Substitutions in a nanobody directed at an OmpA family protein

Target, an OmpA family protein from Rhodanobacteraceae: MKLRWTKNSMLTGLILGLMACASSQTAFSTDFSIDAVFFNDGVPAKGGTLDASLVGSNESLQVLKNDADAIKSLKPPHRVKIVGHTDSKECSGKACEALSLRRAELVFNWMVANGVPTSMLLPPEGHGSHEPVASNDIPKGRARNRYVEFQVVPSTPQL

Starting nanobody: QVQLQESGGGLVQPGGSLRLSCAASGDIRNIFEMGWYRQAPGHQRELVAVKSLFESPEYTESVKGRFTISRDNARKMVYLQMNSLKPEDTAVYYCNAEVLVRVSGRLVDQDYWGQGTQVTVSS

Modelled complex:
């Protein structure tokens, strides 16, 4: 049973205000979003397929079709970098870089096969487990850390 | 920025039905979880129903069998079908989402809340 009472209208993150003064806003996002997709634990192996590796494969492939449409609608000079990630338990060290790169490469190849011109894409990257978005200490957080994201380059200002 | 917009609240008689909707918009890189919370006067906000991206829906006991949560991930929508409404269901209903967003160059999981929609079940 999940307990959600911590989501009451309590203050969060106001203490010390470090994120308010940490940096100028050098990165921007647009209303235009390109959704991340998520992977099952430890996959793909070398030679594995995208559809076998995605969490909720049919739904995730639909997300990727929408992402492909979004990428194709970008105007010059924008291009998209496809970046893969792992959690910290499914792999270690350089194996995480390799696994994250395989994830990004499968998505990259799928995008090209589904009509995204290669001129709109930068080379895919694997960033291993270095950029978690949730806690690696619990299964739910690890599932959130197994992802491929899309970075628009150069970034556009968020209005 | 990310915004959550609720609709579908209103006044109904006991035994009636309402369907709440919530649309998420803005620079969203995915939505890990969407759900509904409610707050009656003099009470703390409580979970009603939640749907996580990878899991089955969860409901508070008092609404099981009467309320159904569903998500349309492509449209970034969450719905709450409320059947067999009772006076004790009277509350402000809030949409909540755990959203993957980019902040200062990093992806983070952040909570967002709607403004709330009133549901009133006349006694």
């Amino acid at each position: 049973m999940k307990l959600r009472w911590t989501k009451n209208s309590m203050l969060t993150g106001l203490i010390l205000g470090l994120m308010a003064c940490a940096s100028s806003q050098t990165a921007f996002s647009t209303d235009f979003s390109i959704d991340a997709v998520f992977f099952n634990d430890g996959v793909p192996a070398k030679g594995g397929t995208l559809d076998a590796s995605l969490v909720g494969s049919n739904e995730s492939l639909q997300v990727l079709k929408n992402d492909a449409d979004a990428i194709k609608s970008l105007k010059p000079p924008h291009r998209v970098k496809i970046v893969g990630h792992t959690d910290s338990k499914e792999c270690s060290g350089k194996a995480c870089e390799a696994l994250s790169l395989r994830r990004a490469e499968l998505v990259f190849n799928w995008m090209v096969a589904n009509g995204v011109p290669t001129s709109m894409l930068l080379p895919p990257e694997g960033h291993g487990s270095h950029e978690p978005v949730a806690s690696n200490d619990i299964p739910k957080g690890r599932a959130r850390n197994r992802y491929v994201e899309f970075q628009v380059v150069p970034s556009t200002p968020q209005l | 920025q990310v915004q959550l917009q609720e609709s579908g609240g209103g006044l109904v008689q006991p035994g009636g039905s309402l369907r709440l909707s919530c649309a998420a918009s803005g620079d969203i890189r995915n939505i890990f979880e969407m759900g509904w919370y409610r707050q009656a006067p003099g009470h703390q906000r409580e979970l009603v129903a939640v749907k996580s991206l990878f899991e089955s829906p969860e409901y508070t006991e008092s609404v099981k069998g009467r309320f159904t949560i569903s998500r349309d991930n492509a449209r970034k929508m969450v719905y709450l079908q409320m059947n067999s409404l009772k006076p004790e269901d009277t509350a402000v209903y809030y949409c909540n989402a755990e959203v993957l967003v980019r902040v200062s160059g990093r992806l983070v999981d952040q909570d967002y809340w709607g403004q709330g929609t009133q549901v009133t079940v006349s006694s």

The site on the target combines loops (Ser33 to Ala36, Val55, Pro132 to Ala134), strands (Phe38, Tyr147, Glu149 to Gln151) and helical residues (Lys140, Ala143, Arg144). The starting nanobody also contacts the target's N-terminal Lys2, Arg4 and Lys7. Numbering is sequential along each chain, not by an antibody scheme. All structures and outcomes are computed rather than measured, and may not reflect real binding. Each design modifies the incumbent, the best binder so far, and is compared with it.

Design 1. Phenylalanine 54 changes to leucine, glutamate 58 to aspartate and leucine 107 to isoleucine. In CDR2, Phe54 packs against target Phe38, Val55 and Ala143, and Glu58 pairs with target Lys2; Leu107 in CDR3 rests on target Tyr147 and Glu149. There is reason to expect much weaker binding. No reliable pose emerges, so these conservative substitutions cannot be judged separately.

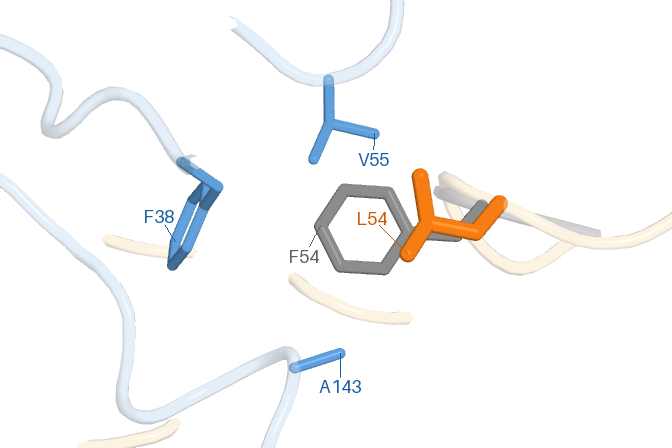
Phenylalanine 54 to leucine near target Phe38, Val55 and Ala143, with the old side chain gray, the new one orange and the target blue. Each close-up shows one of several predicted models, with close polar atoms joined by dashes; the text counts only contacts that most of the models share.

Design 2. In CDR1, glycine 26 becomes aspartate, asparagine 30 histidine and phenylalanine 32 isoleucine. Gly26 grazes the target, Asn30 hydrogen-bonds to the backbone of target Ala36, and Phe32 packs against target Phe38, Val133 and Arg144. For this binder, the combination is predicted to hinder binding severely. The pose is uncertain; disruption of Asn30's hydrogen bond is one possible cause.

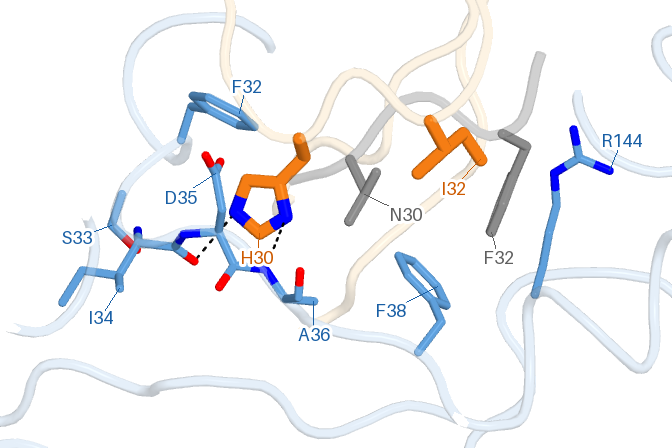
Asparagine 30 to histidine and phenylalanine 32 to isoleucine near target Ala36, Phe38 and Arg144.

Design 3. Leucine 53 in CDR2 changes to isoleucine and, in CDR3, glutamine 110 to glutamate and aspartate 111 to threonine. Leu53 packs against target Phe38, Gln110 has no stable contact, and Asp111 pairs with target Lys7. The predicted outcome is an improvement, and this design becomes the incumbent. Ile53 stays on Phe38, while Glu110 and Thr111 lack stable contacts. The pose shifts: several bonds to target Arg4 and Lys7 disappear, and binder Phe54 reaches target Arg144. Those N-terminal bonds appear dispensable, though no single substitution can be credited.

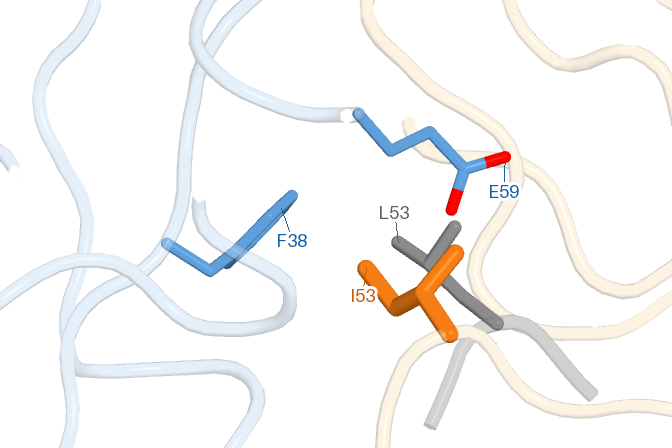
Leucine 53 to isoleucine near target Phe38 and Glu59.

Design 4. Phenylalanine 32, now against target Phe38 and Arg144, changes to leucine. Modelled binding after this substitution is stronger, and Leu32 is carried forward. In a different pose, it packs against Phe38 alone. The smaller hydrophobic side chain may let the loops settle better, but the contacts alone do not explain the gain.

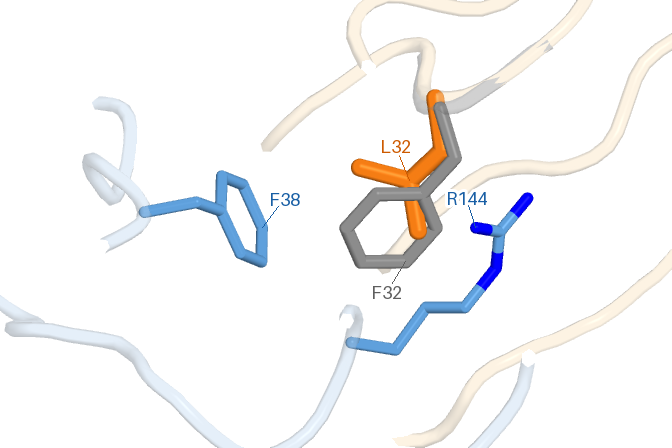
Phenylalanine 32 to leucine near target Phe38 and Arg144.

Design 5. Phenylalanine 54, which contacts target Phe38, Val55, Ala143 and Arg144, changes to isoleucine. With Ile54 installed, the nanobody is expected to be a far inferior binder. The pose changes, and Ile54 touches only target Val55 and Gly56. A short, branched side chain probably cannot span the patch that the flat ring covers.

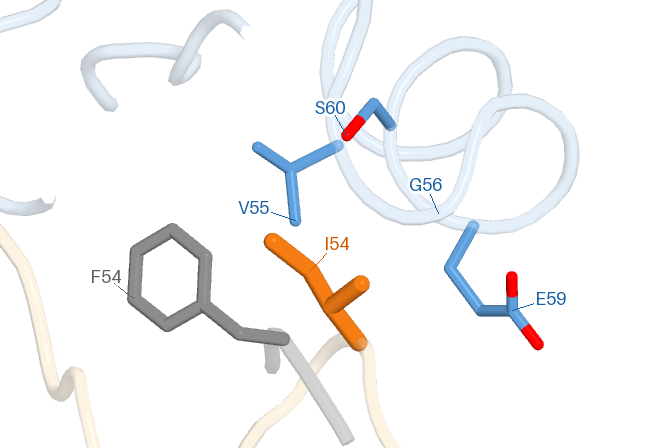
Phenylalanine 54 to isoleucine near target Val55 and Gly56.

Design 6. Asparagine 30 becomes lysine, serine 52 aspartate and tyrosine 112 arginine. Asn30 lies against target Asp35 and bonds to the Ala36 backbone, Ser52 in CDR2 brushes target Arg144, and Tyr112 in CDR3 has no stable contact. After these substitutions, the binder shows a large predicted loss in affinity. No dependable pose results. Lysine may be too long to reproduce the asparagine's hydrogen bond, although the other new charges could also matter.

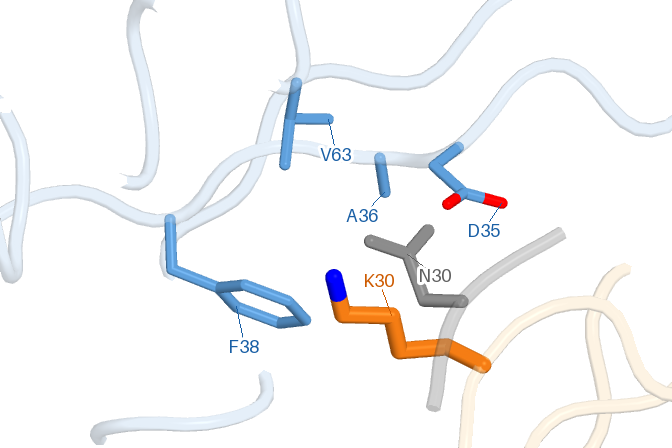
Asparagine 30 to lysine near target Asp35, Ala36 and Phe38.

Design 7. Arginine 102 in CDR3, which forms a salt bridge with target Glu149, changes to lysine. There is reason to expect binding that is neither appreciably stronger nor weaker, and the incumbent stands. The pose shifts and Lys102 holds no lasting contact, suggesting that this bridge contributes little.

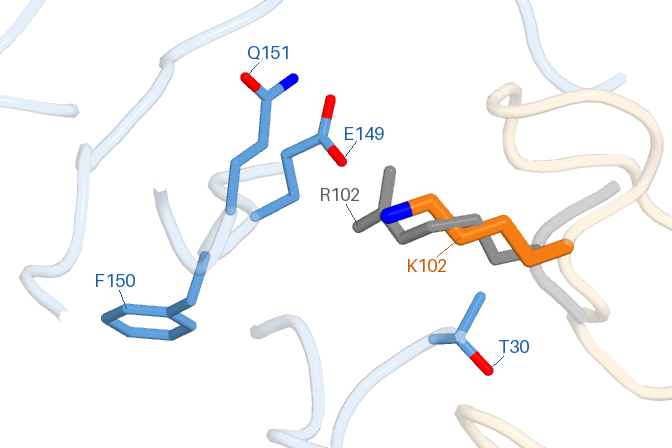
Arginine 102 to lysine near target Glu149 and Gln151.

Design 8. Phenylalanine 54 changes to tyrosine, leucine 107 to phenylalanine and tyrosine 112 to tryptophan. Phe54 covers the patch around target Phe38, Leu107 rests on target Glu149, and Tyr112 has no steady partner. For this binder, the set is predicted to hinder binding greatly. No credible pose is found. All three side chains grow, so crowding is plausible, but its source is unresolved.

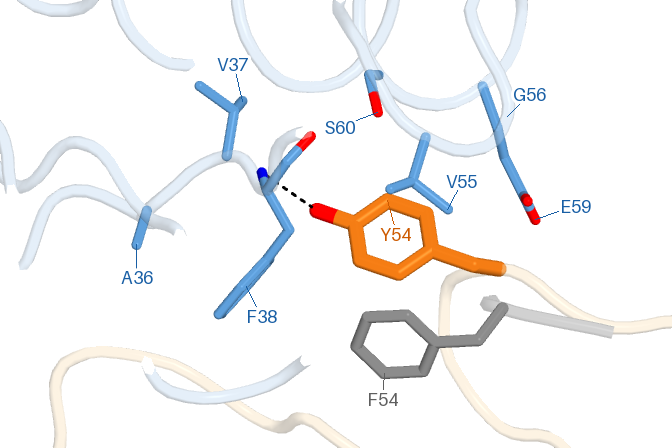
Phenylalanine 54 to tyrosine near target Phe38, Val55 and Gly56.

Design 9. Arginine 29 becomes lysine, phenylalanine 54 alanine and glutamate 98 leucine. Arg29 in CDR1 skims target Ser33 to Ala36, Phe54 occupies its patch, and Glu98 in CDR3 pairs with target Arg144. The computed outcome is a steep decline, with no reliable pose. Removing the ring agrees with design 5, and losing the acid may add to the cost.

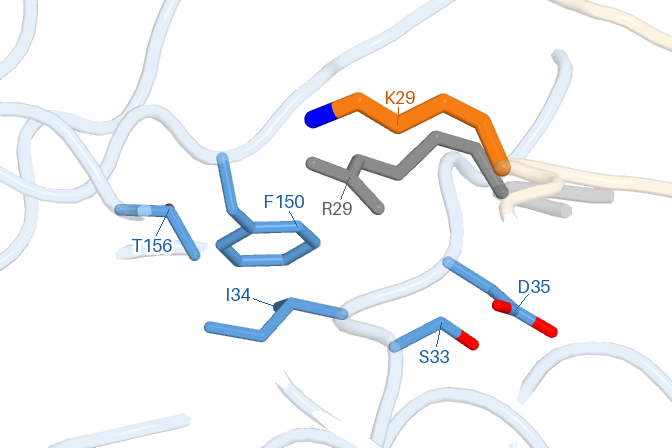
Arginine 29 to lysine near target Ser33, Ile34 and Asp35.

Design 10. Arginine 29 changes to phenylalanine, isoleucine 53 to arginine and threonine 111 to arginine. Arg29 touches the target lightly, Ile53 packs against target Phe38, and Thr111 has no stable contact. Predicted binding after these substitutions is weaker. In a different pose, Phe29 remains marginal, and Arg53 keeps the Phe38 contact while bonding to the backbone of target Ala36. Arg111 lies near target Lys140, where repulsion may outweigh that new bond.

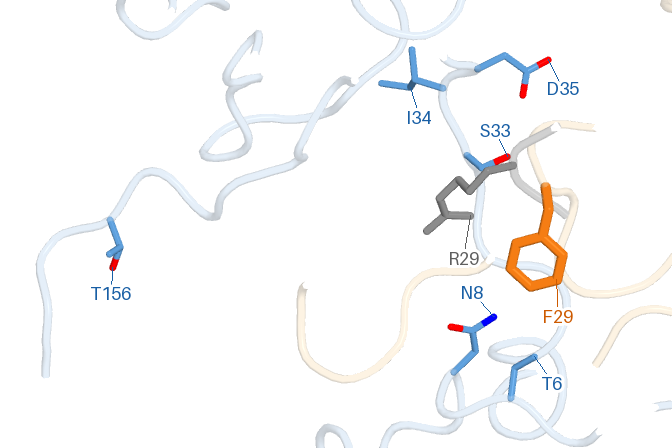
Arginine 29 to phenylalanine near target Ser33, Ile34 and Asp35.

Design 11. Glutamate 98 becomes phenylalanine, leucine 107 tyrosine and threonine 111 leucine. Glu98 pairs with target Arg144, Leu107 rests on target Glu149, and Thr111 lacks a partner. With these installed, the nanobody is expected to be a much poorer binder. Its placement is uncertain. Phenylalanine cannot form the salt bridge, and a ring at 107 may also fit badly.

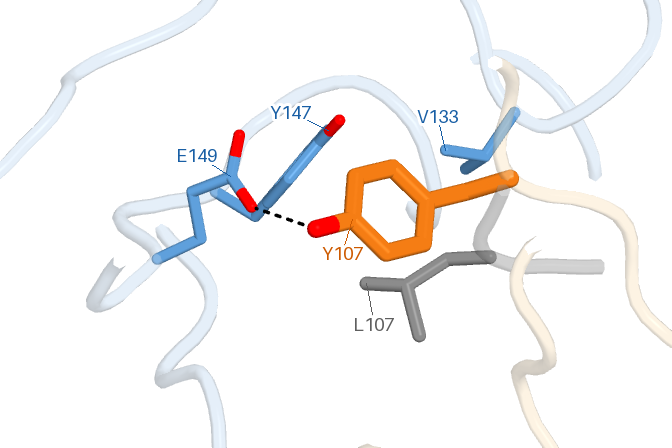
Leucine 107 to tyrosine near target Val133, Tyr147 and Glu149.

Design 12. Arginine 29 and asparagine 30 both change to phenylalanine, and threonine 111 to glutamate. Of the three, only Asn30 engages firmly, at target Asp35 and Ala36. After these substitutions, predicted affinity falls far below the incumbent's. No trustworthy pose appears. Phenylalanine's side chain cannot hydrogen-bond to Ala36, a possible cause that these combined substitutions do not isolate.

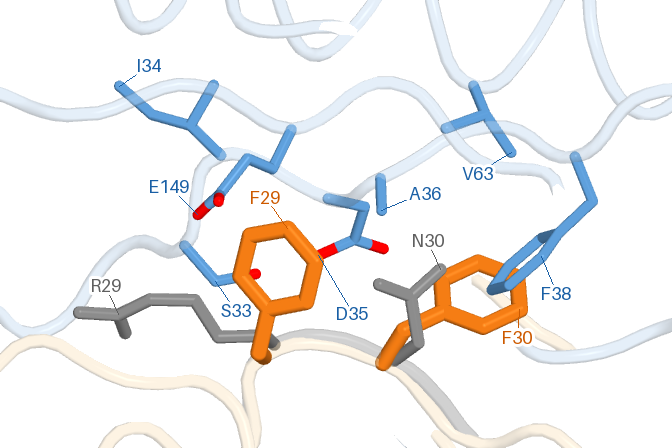
Asparagine 30 and arginine 29 to phenylalanine near target Asp35, Ala36 and Phe38.

Design 13. Leucine 107, resting on target Glu149, changes to glutamate. There is reason to expect weaker binding. The pose shifts, and Glu107 sits close to Glu149, so repulsion between the two acids probably replaces useful packing.

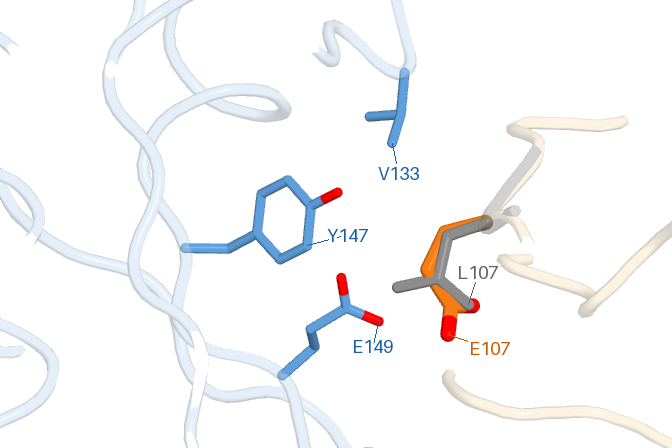
Leucine 107 to glutamate near target Val133, Tyr147 and Glu149.

Design 14. In CDR3, leucine 100 becomes tryptophan, aspartate 109 methionine and tyrosine 112 phenylalanine. Leu100 packs against target Phe38 and Val133, Asp109 against Val133, and Tyr112 has no steady contact. For this binder, the combination is predicted to hinder binding. In a shifted pose, Trp100 additionally reaches target Ala36 and Tyr147, and binder Leu32 meets target Arg144, but Met109 only grazes the surface and Phe112 remains unengaged. The bulkier side chains may displace the loop despite the added contacts.

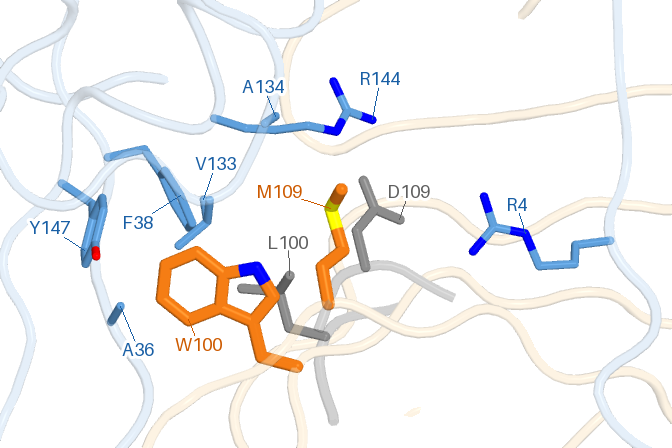
Leucine 100 to tryptophan and aspartate 109 to methionine near target Phe38, Val133 and Arg144.

Design 15. Serine 56 in CDR2 changes to glycine and, in CDR3, valine 103 to arginine and aspartate 109 to valine. Only Asp109 has a stable contact, with target Val133. The predicted outcome is an improvement, and all three are carried forward. The pose shifts; Val109 packs against target Val133 and Arg144 and forms a backbone-to-backbone hydrogen bond with Val133. Compact, strand-favoring valine plausibly supports this pairing, though Gly56 and Arg103, which lack stable contacts, could contribute indirectly.

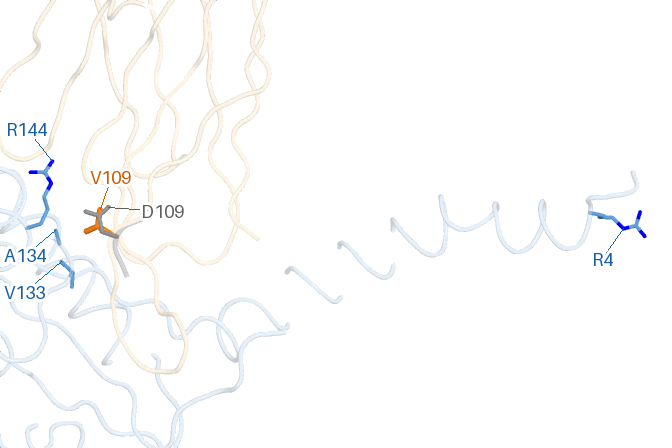
Aspartate 109 to valine near target Val133, Ala134 and Arg144.

Design 16. Glutamate 98, now forming salt bridges with target Lys140 and Arg144, changes to methionine. Modelled binding after this substitution is much weaker. Met98 still packs against Arg144, which binder Leu32 also reaches, but both bridges vanish, along with Val109's backbone bond and Arg144 contact. The negative charge appears to anchor CDR3, consistent with designs 9 and 11.

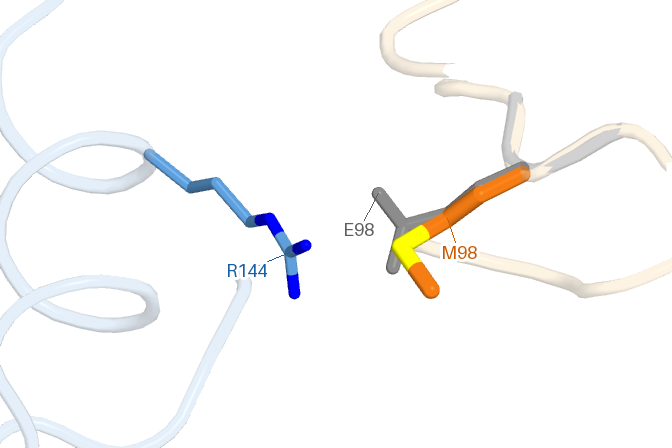
Glutamate 98 to methionine beside target Arg144.

Design 15 is the best overall, with a confidently modelled interface and far better predicted binding than the start. It carries Leu32, Ile53, Gly56, Arg103, Val109, Glu110 and Thr111.

Final nanobody: QVQLQESGGGLVQPGGSLRLSCAASGDIRNILEMGWYRQAPGHQRELVAVKSIFEGPEYTESVKGRFTISRDNARKMVYLQMNSLKPEDTAVYYCNAEVLVRRSGRLVVETYWGQGTQVTVSS

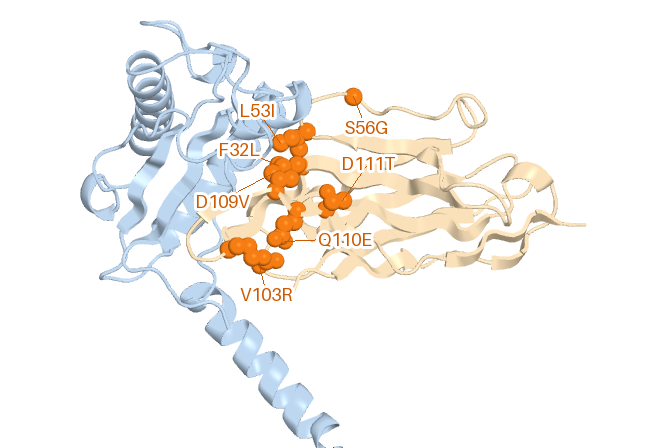
The final complex, with the target pale blue, the binder pale orange and side chains differing from the start as orange spheres.

The predictions favor hydrophobic cover of target Phe38 by binder Leu32, Ile53 and Phe54, with the phenylalanine extending to target Val55, Ala143 and Arg144. They favor acids facing target Lys140 and Arg144, supplied by binder Glu98 and Glu33. Compact binder Leu100 and Val109 suit target Val133, and uncharged Leu107 suits target Glu149, whereas the salt bridge from binder Arg102 seems optional. Binder Asn30 is best left bonded to the target's Ala36 backbone, although it is never tested alone.

The predictions argue against losing the ring at binder position 54 or the charge at 98, and against an acid at 107. More tentatively, they disfavor positive charge near target Lys140 and extra bulk at binder positions 100 and 107.